Engineer: How does an antibody grip a site that offers so many alanines, glycines and serines, and so few large side chains? The target is a DUF2345 domain-containing protein from Pseudomonas, possibly just one domain of it.

Target sequence: MGLAIKHQHDLVAILAAGASLELSAKAKHQHDLVALATAAKTGGSHLTLSDISIKPQHDLIAIATAGKGHVTLRD

Starting antibody Fv: VH: EVQLVQSGAEVKKPGASVKVSCKASGYDFTSYAIHWVRQAPGQGLEWIGGINIDLGLSIYRRKFQGRVTMTADTSTSTVYMELSSLRSEDTAVYYCARGYGRAFDYWGQGTLVTVSS VL: DVQVTQSPSSLSASVGDRVTITCRSSQSISESFRRRGLSWYLHKPGKAPQLLIYEASKRASGVPDRFSGSGSGTDFTLTISSLQPEDFATYYCMQNSNGSLTFGQGTKVEIK

In silico complex, binder last:
């Protein structure tokens, strides 16, 4: 399963077109995570992000805000 | 009232292409993704792909990649699905459906596409 | 890719019966993610499919309360508490997870 190695624009297209993803937040830049959250919102899909425990609170808030209920954050 | 109205039945020969339309009304067209689902005779439902209309981004199930294209015309509130290099196995009823809640809340009436020699 | 398997493939029932259909999804992803991606549809020949349940347990608008969805882990169920004549149809579950959308093979509910 190569979801972790897919390019950012492919993941955005998946979420934006209405398919849902569960991904690790590990090794992803903050702005890419926010873009994925935004794509889930616009697609009416859902993004679950794991491995978020090392991120500062303000980064987690930005991701959740962009997702508007279309994102779940978990350890 | 949300409605999805599809184009009429098509009969095609193997190797041809078909383009099915899905006209939406009763809601903000660009705010929802549209997906395509088919049912071959005696078979279950099969997801083909979906399109984000506002961004023009599409995804396709792997088995259809390279043979299917989904487009939208916002001026007519219409989504199109074009399937090329048709085979007899592509004979099916094709449905468009609106995405909501990780599900499909409204469906078109279906378009029968028959592929025969 | 999340796999979904329905059981039974068909069943015979009478008006007034309680009917239960099961959909099992793969264990490769978290339970809460599976649950939120699980939906149920009713399909009659010559008609479009109709959404009954989304997010495992939420009834779609206009769906009678005799239809309910439940489940946890990998096993999800659709229950029809008292079967009505209009409920004889084929039922499908669908999973929207892991970048793909997958339907179960269907359960045909027939009059006894």
């Amino acid at each position: 399963m190569g979801l972790a190695i897919k390019h950012q624009h492919d993941l955005v297209a998946i979420l934006a077109a209405g398919a849902s993803l569960e991904l690790s937040a590990k090794a992803k830049h903050q702005h890419d995570l926010v873009a994925l959250a935004t794509a889930a919102k616009t697609g009416g899909s859902h993004l679950t992000l794991s491995d978020i425990s090392i991120k500062p609170q303000h980064d987690l808030i930005a991701i959740a805000t962009a997702g508007k209920g279309h994102v779940t954050l978990r350890d | 009232e949300v409605q999805l109205v599809q184009s009429g039945a098509e009969v095609k020969k193997p190797g041809a292409s078909v383009k099915v339309s899905c006209k939406a009304s009763g809601y903000d067209f660009t705010s929802y993704a549209i997906h395509w689902v088919r049912q071959a005779p005696g078979q279950g439902l099969e997801w083909i792909g979906g399109i984000n209309i506002d961004l023009g981004l599409s995804i396709y199930r792997r088995k259809f990649q390279g043979r299917v294209t989904m487009t939208a015309d916002t001026s007519t509130s219409t989504v199109y699905m074009e399937l090329s290099s048709l085979r007899s196995e592509d004979t099916a009823v094709y449905y468009c459906a609106r995405g909501y809640g990780r599900a499909f809340d409204y469906w078109g009436q279906g378009t029968l596409v028959t592929v025969s020699s | 890719d999340v796999q979904v398997t329905q059981s039974p493939s068909s069943l015979s029932a009478s008006v007034g019966d309680r009917v239960t259909i099961t959909c099992r999804s793969s264990q490769s992803i978290s339970e809460s993610f599976r649950r939120r991606g699980l939906s149920w549809y009713l399909h009659k020949p010559g008609k479009a499919p109709q959404l009954l349940i989304y997010e495992a347990s939420k009834r779609a608008s206009g769906v009678p309360d005799r239809f309910s969805g439940s489940g946890s882990g990998t096993d999800f169920t659709l229950t029809i508490s008292s079967l009505q004549p209009e409920d004889f149809a084929t039922y499908y579950c669908m999973q929207n997870s892991n970048g793909s959308l997958t339907f179960g093979q269907g359960t045909k509910v027939e009059i006894k």

Analyst: Small side chains leave backbone within reach of hydrogen bonds. Here the heavy chain meets the target helix around A13 to A17, while the light chain holds the loop from G18 to S20 and the neighbouring strands. All structures and outcomes are computed predictions rather than measurements, and real binding may differ. Numbering runs sequentially along each chain, and binder residues are marked heavy or light.

Engineer: Before I order light G99V with light S100W, does the pair hurt binding?

Analyst: Yes, predicted binding suffers badly against the starting design, our reference until something beats it. Light G99 in CDR-L3 makes a backbone-to-backbone hydrogen bond with target S20, while light S100 only grazes target A19. The variant has no reliable placement. Valine may distort the backbone pairing, or tryptophan may not fit.

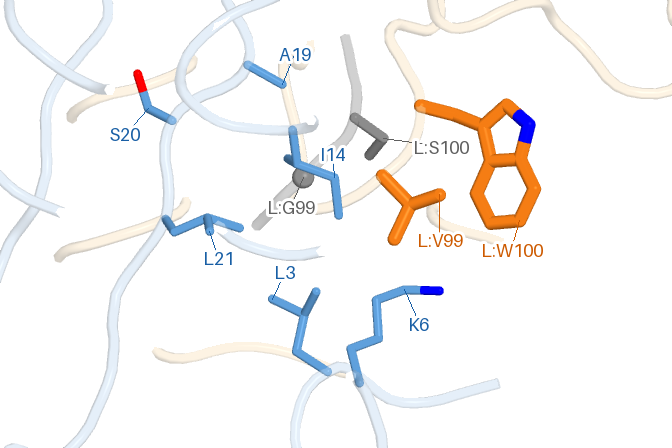
Light G99V and S100W near target A19, S20 and L21, with old side chains gray, new ones orange and target residues blue. These views use one predicted model apiece and draw its polar contacts as dashes; the description keeps to bonds found in a majority of the models.

Engineer: Do heavy S58D and light F33V leave affinity intact?

Analyst: No, predicted affinity drops sharply. Light F33 in CDR-L1 lies against target S20, L21 and E22, whereas heavy S58 hardly reaches target A17. No dependable complex emerges for the variant. Losing the aromatic surface is a plausible cause, though the added charge could contribute.

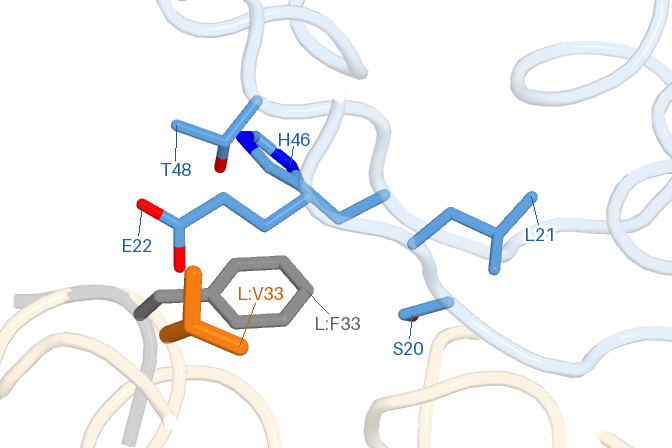
Light F33V beside target S20, L21 and E22.

Engineer: Which direction does binding move with light S30K?

Analyst: Steeply downward, in the prediction. Light S30 hydrogen-bonds to target E22. Lysine might seem a natural partner for glutamate, yet the variant cannot be placed with confidence. I infer that this spot suits a short polar group better than a long charged one.

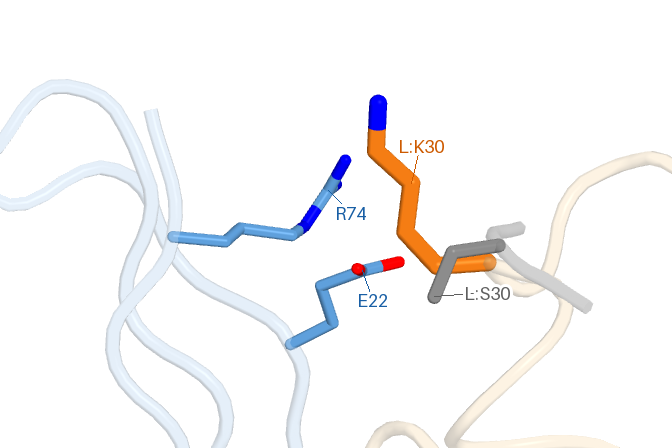
Light S30K laid onto the reference pose, beside target E22 and R74.

Engineer: Evaluate light N96S: better binder, worse binder, or equivalent?

Analyst: A much worse binder, as modelled. Light N96 in CDR-L3 hydrogen-bonds to the backbone of target G18 and S20, and to the S20 side chain. With serine, the binding mode is uncertain. An amide can donate and accept several bonds at once, and a shorter hydroxyl probably cannot span the same partners.

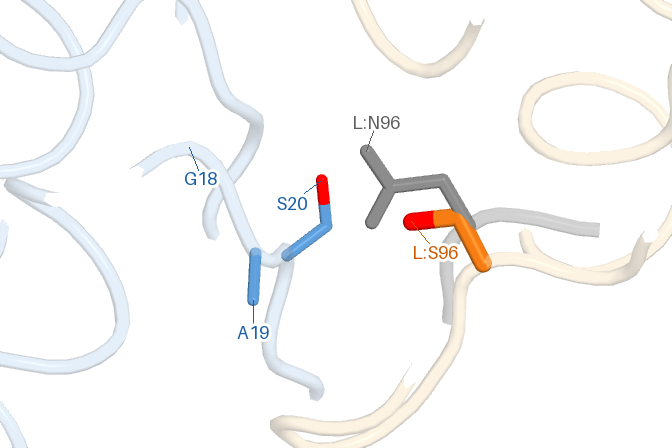
Light N96S beside target G18, A19 and S20.

Engineer: Is light S97L an improvement or a regression over the reference?

Analyst: A large predicted regression. Light S97 only brushes target S20, and the variant has no trustworthy pose, so contacts do not explain this. Leucine might disturb the shape of CDR-L3, whose residues on either side bond to the target.

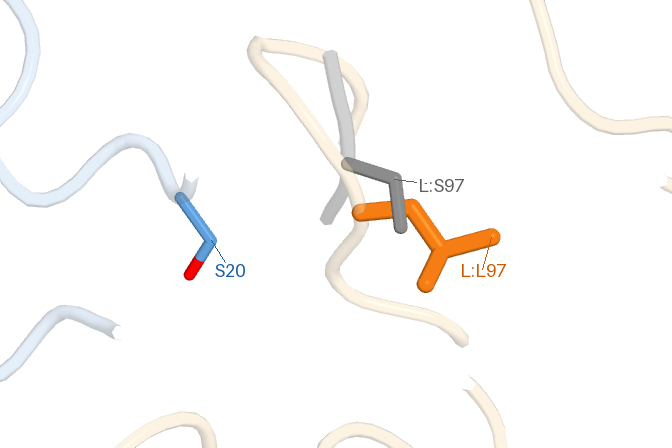
Light S97L near target S20.

Engineer: Could you say whether light F33L with light N96H is favourable?

Analyst: It is predicted to be strongly unfavourable. The pair replaces both the ring against target S20 to E22 and the amide bonded to target G18 and S20, leaving no convincing complex. Leucine stays hydrophobic and histidine stays polar, so shape may matter at one or both positions.

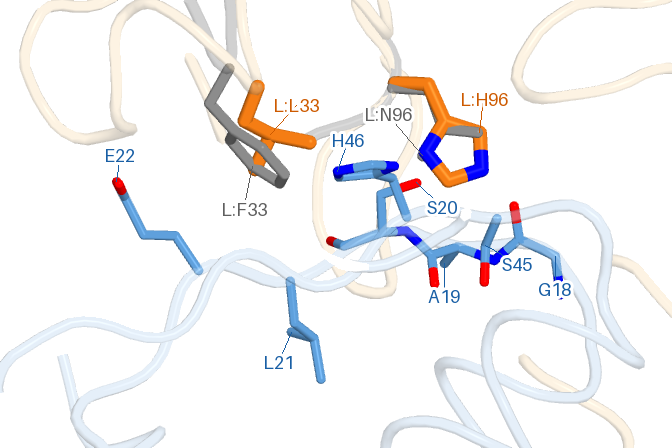
Light N96H and F33L laid onto the reference pose, near target G18 through E22.

Engineer: If heavy R102A goes on the order sheet, does it hurt binding?

Analyst: No, it is predicted to help greatly, and this variant becomes the reference. The arginine in CDR-H3 hydrogen-bonds to target S20 and rests against S45 and H46. Alanine gives those up and pairs its backbone with that of target G44. Elsewhere, heavy I59 gains packing on target A19, and heavy H35 loses its bond to the target A17 backbone. Removing bulk probably lets the loop settle against the target's main chain.

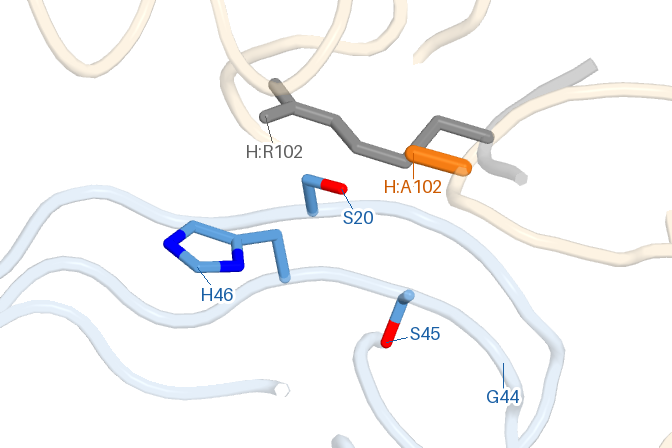
Heavy R102A beside target S20, G44, S45 and H46.

Engineer: Does affinity survive heavy L57F with light S30G?

Analyst: No, computed affinity falls a long way. Heavy L57 in CDR-H2 sits against target A13, and light S30 now bonds to target E22 through both backbone and side chain. The variant's placement is unresolved. Glycine removes the hydroxyl and phenylalanine may crowd the helix, but this trial cannot separate them.

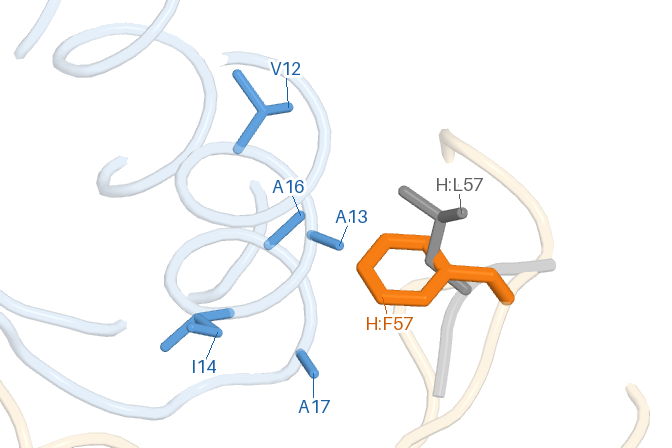
Heavy L57F near target A13, I14, A16 and A17.

Engineer: Which way does binding move with light S100A?

Analyst: Nowhere much; predicted binding stays about flat, and the reference keeps its serine. Either residue only skims target A19, although the variant loses the bond from light R36 to target T72. The hydroxyl at light 100 looks dispensable, which does not establish that a large residue would fit.

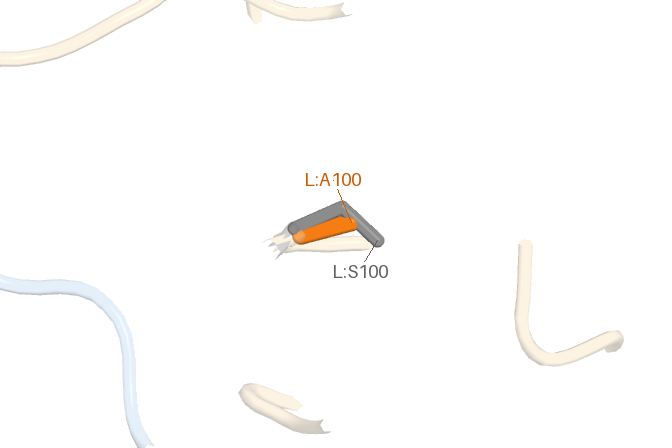
Light S100A, with no target residue close enough to be drawn.

Engineer: Evaluate light S97L with light N98K: better, worse, or equivalent?

Analyst: Far worse, by prediction. Light N98 touches target L3 and pairs backbones with target S20, which light S97 scarcely contacts. No reliable pose remains. Since light S97L is already very damaging alone, this says little about the lysine.

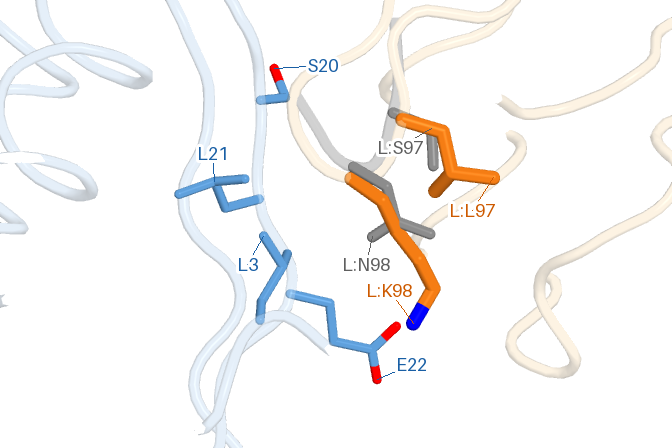
Light N98K and S97L near target L3, S20, L21 and E22.

Engineer: Is heavy I51L with light R36S an improvement or a regression?

Analyst: A predicted improvement, and both changes enter the reference. Light R36 lies against target H46 and hydrogen-bonds to H46, T72 and the G69 backbone; serine keeps only the packing. Heavy 51 stays marginal to target A17 with either side chain. Meanwhile, heavy A33 gains contact with target G43, and light S30 gains a bond to target R74. A small resettling of the interface may outweigh the lost bonds, but neither change can take sole credit.

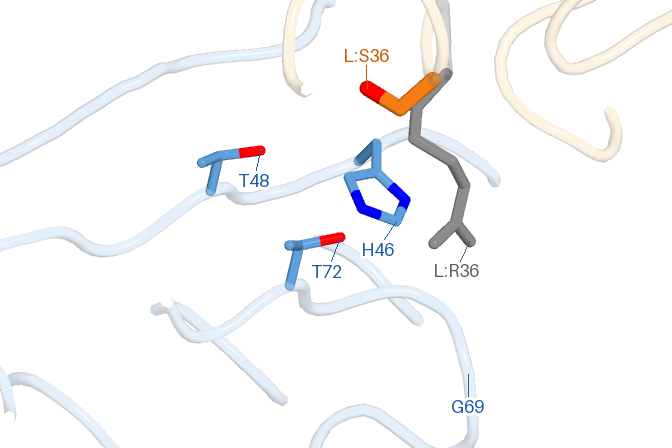
Light R36S beside target H46, T48, G69 and T72.

Engineer: Is light I29L with light S36K favourable for binding?

Analyst: It is about neutral in the model, so neither is kept. Light 29 remains at the fringe of target E22, and lysine at light 36 rests on target H46 just as serine does. Light S30 loses its bond to target R74 and light N98 its contact with target L3, at little apparent cost. Light 36 seems to accept quite different lengths.

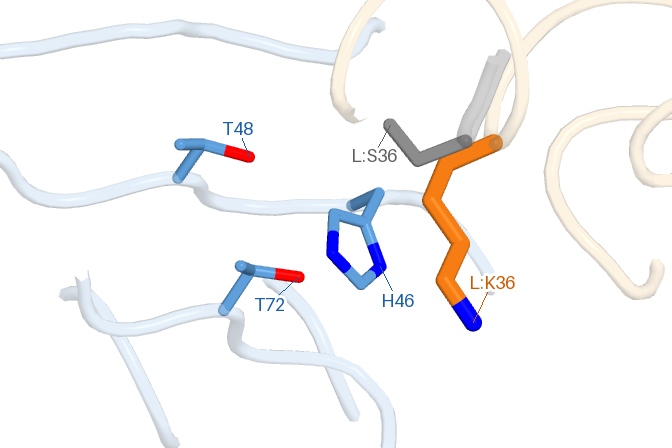
Light S36K beside target H46, T48 and T72.

Engineer: Before I order heavy L55K with light S97D, do they hurt binding?

Analyst: Yes, binding is expected to suffer severely. Heavy L55 has only a glancing contact with target A16, as does light S97 with target S20, and the variant cannot be positioned reliably. Contacts offer no explanation. The result fits a need for serine at light 97, though the lysine may also be responsible.

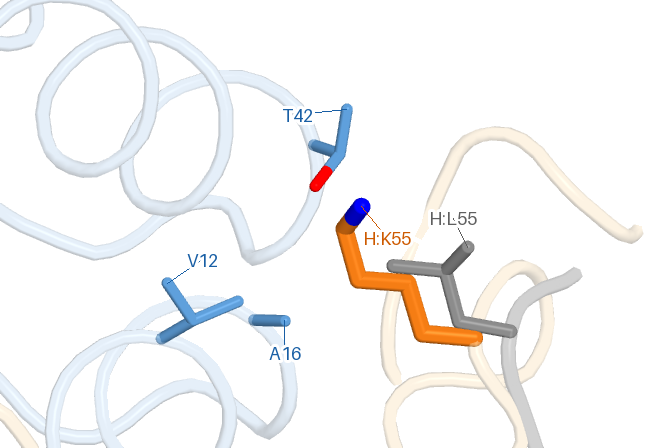
Heavy L55K laid onto the reference pose, near target V12, A16 and T42.

Engineer: Do heavy A33H and light S30D preserve affinity?

Analyst: No, modelled affinity drops steeply. Heavy A33 fits against target G43, and light S30 bonds to target E22 and R74. The variant gives no credible arrangement. Histidine may be too large beside the glycine loop, and aspartate may be repelled by target E22 despite the nearby arginine.

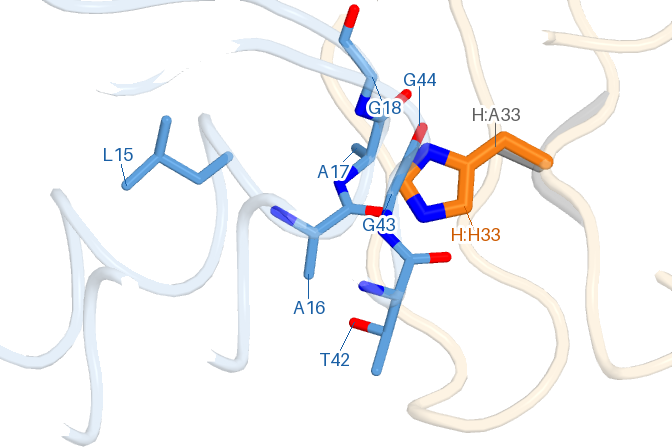
Heavy A33H laid onto the reference pose, near target A16, A17, G43 and G44.

Engineer: Where does binding go with light S30T and light F33W?

Analyst: Downward, as predicted, so the reference stands. Light S30 bonds to target E22 and R74, and light F33 covers target S20, L21, E22 and T48. Neither replacement holds a consistent contact. Instead, light R34 packs against target E22 and forms a salt bridge with it, apparently without making up the loss. Both changes keep the chemical class but add bulk, which suggests that CDR-L1 fits closely here.

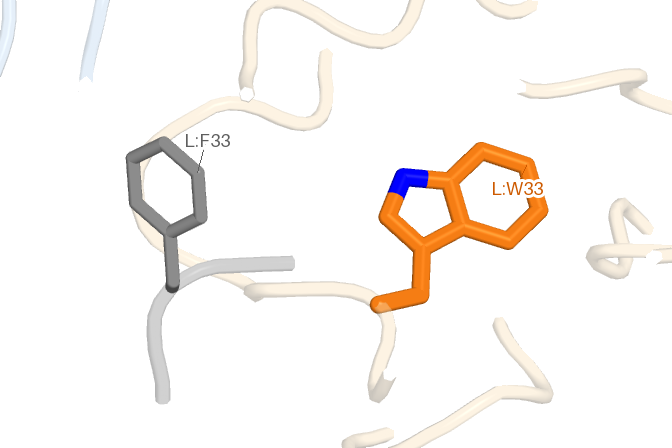
Light F33W, with the old binder laid onto the new pose and no target residue close enough to be drawn.

Engineer: Evaluate heavy N52H with heavy L57K: better, worse, or equivalent?

Analyst: A far worse predicted binder. Heavy N52 lies against target A16 and bonds to its backbone, while heavy L57 covers target A13. The variant's pose is uncertain. Histidine may miss the amide's bonding geometry, and lysine brings charge to a nonpolar helix face; either could be the cause.

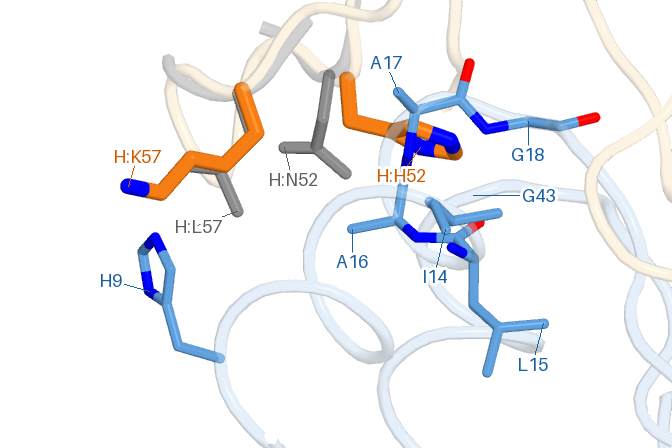
Heavy N52H and L57K laid onto the reference pose, near target I14 through G18.

Engineer: Is heavy G101R with light S36R an improvement or a regression?

Analyst: An improvement in predicted binding, and the pair joins the reference. Heavy G101 hardly meets target G44, but arginine there pairs backbones with G44, bonds to the target G69 backbone and lies against target H70. Light 36 keeps its packing on target H46 without recovering its earlier hydrogen bonds, and heavy A33 loses contact with target G43. The new contacts point toward heavy R101, although no trial isolates it.

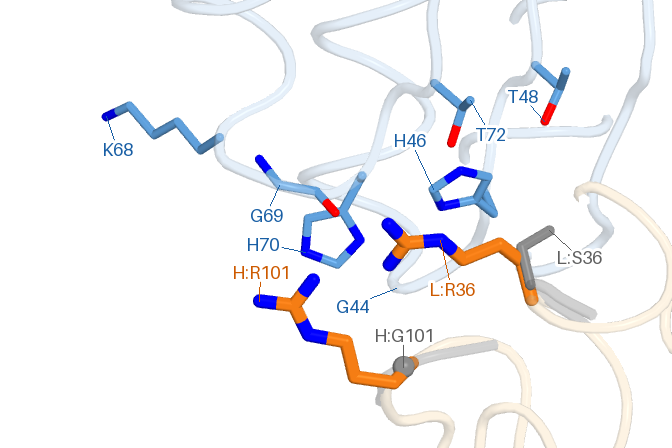
Heavy G101R and light S36R beside target G44, H46, G69 and H70.

Engineer: Would heavy I59D with light R36Y be favourable?

Analyst: No, the prediction is strongly unfavourable. Heavy I59 covers target I14, A17 and A19, and light R36 rests on target H46. The variant has no dependable binding mode. Burying aspartate against that nonpolar patch is probably costly, though tyrosine may add a problem of its own.

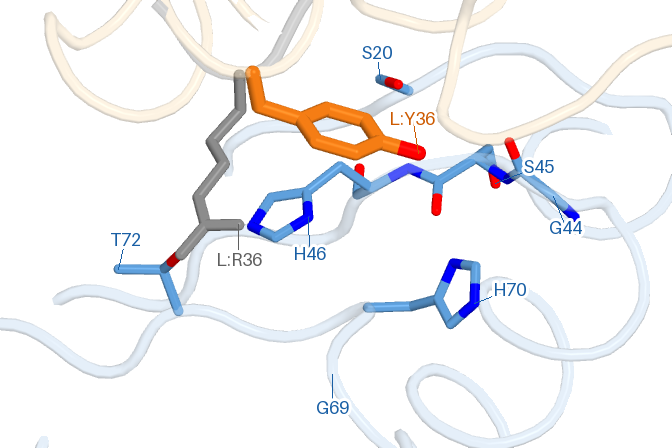
Light R36Y laid onto the reference pose, near target H46, G69, H70 and T72.

Engineer: Which design comes out best overall?

Analyst: The one carrying heavy I51L, G101R and R102A, with the light chain back at its starting sequence. Its predicted binding is far better than the start's, and its interface is modelled with confidence.

Final sequence: VH: EVQLVQSGAEVKKPGASVKVSCKASGYDFTSYAIHWVRQAPGQGLEWIGGLNIDLGLSIYRRKFQGRVTMTADTSTSTVYMELSSLRSEDTAVYYCARGYRAAFDYWGQGTLVTVSS VL: DVQVTQSPSSLSASVGDRVTITCRSSQSISESFRRRGLSWYLHKPGKAPQLLIYEASKRASGVPDRFSGSGSGTDFTLTISSLQPEDFATYYCMQNSNGSLTFGQGTKVEIK

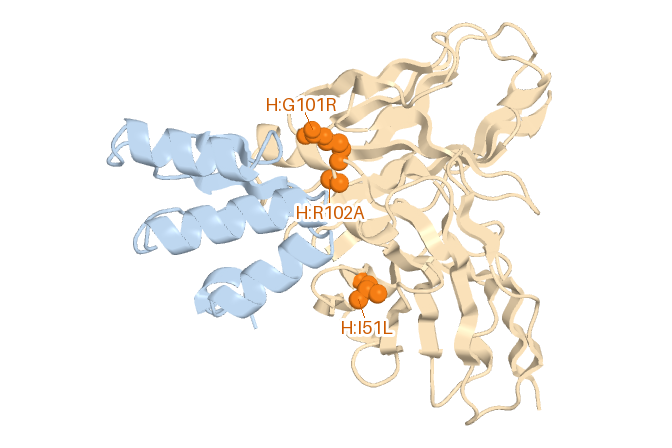
The whole final complex, with the target pale blue, the binder pale orange and side chains that differ from the start as orange spheres.

Engineer: What does this target want from a binder?

Analyst: The predictions favour hydrogen bonds to the target's loop backbones, flanked by well-fitted packing. Target G18 to S20 is held by the amide of light N96 and the backbones of light N98 and G99. The strand around target E22 suits a small hydroxyl at light 30 and phenylalanine at light 33. The helix suits an amide at heavy 52 and aliphatic residues at heavy 57 and 59. Beside target G44, the predictions prefer alanine at heavy 102, with arginine at heavy 101 reaching target G69 and H70. Light 36 accepts serine, lysine or arginine against target H46, and light 100 accepts serine or alanine.

Single changes argue against lysine at light 30, serine at light 96, leucine at light 97 and arginine at heavy 102. Paired changes suggest, less firmly, avoiding charge against the nonpolar helix, extra bulk at heavy 33 or light 99, and any resizing of light F33.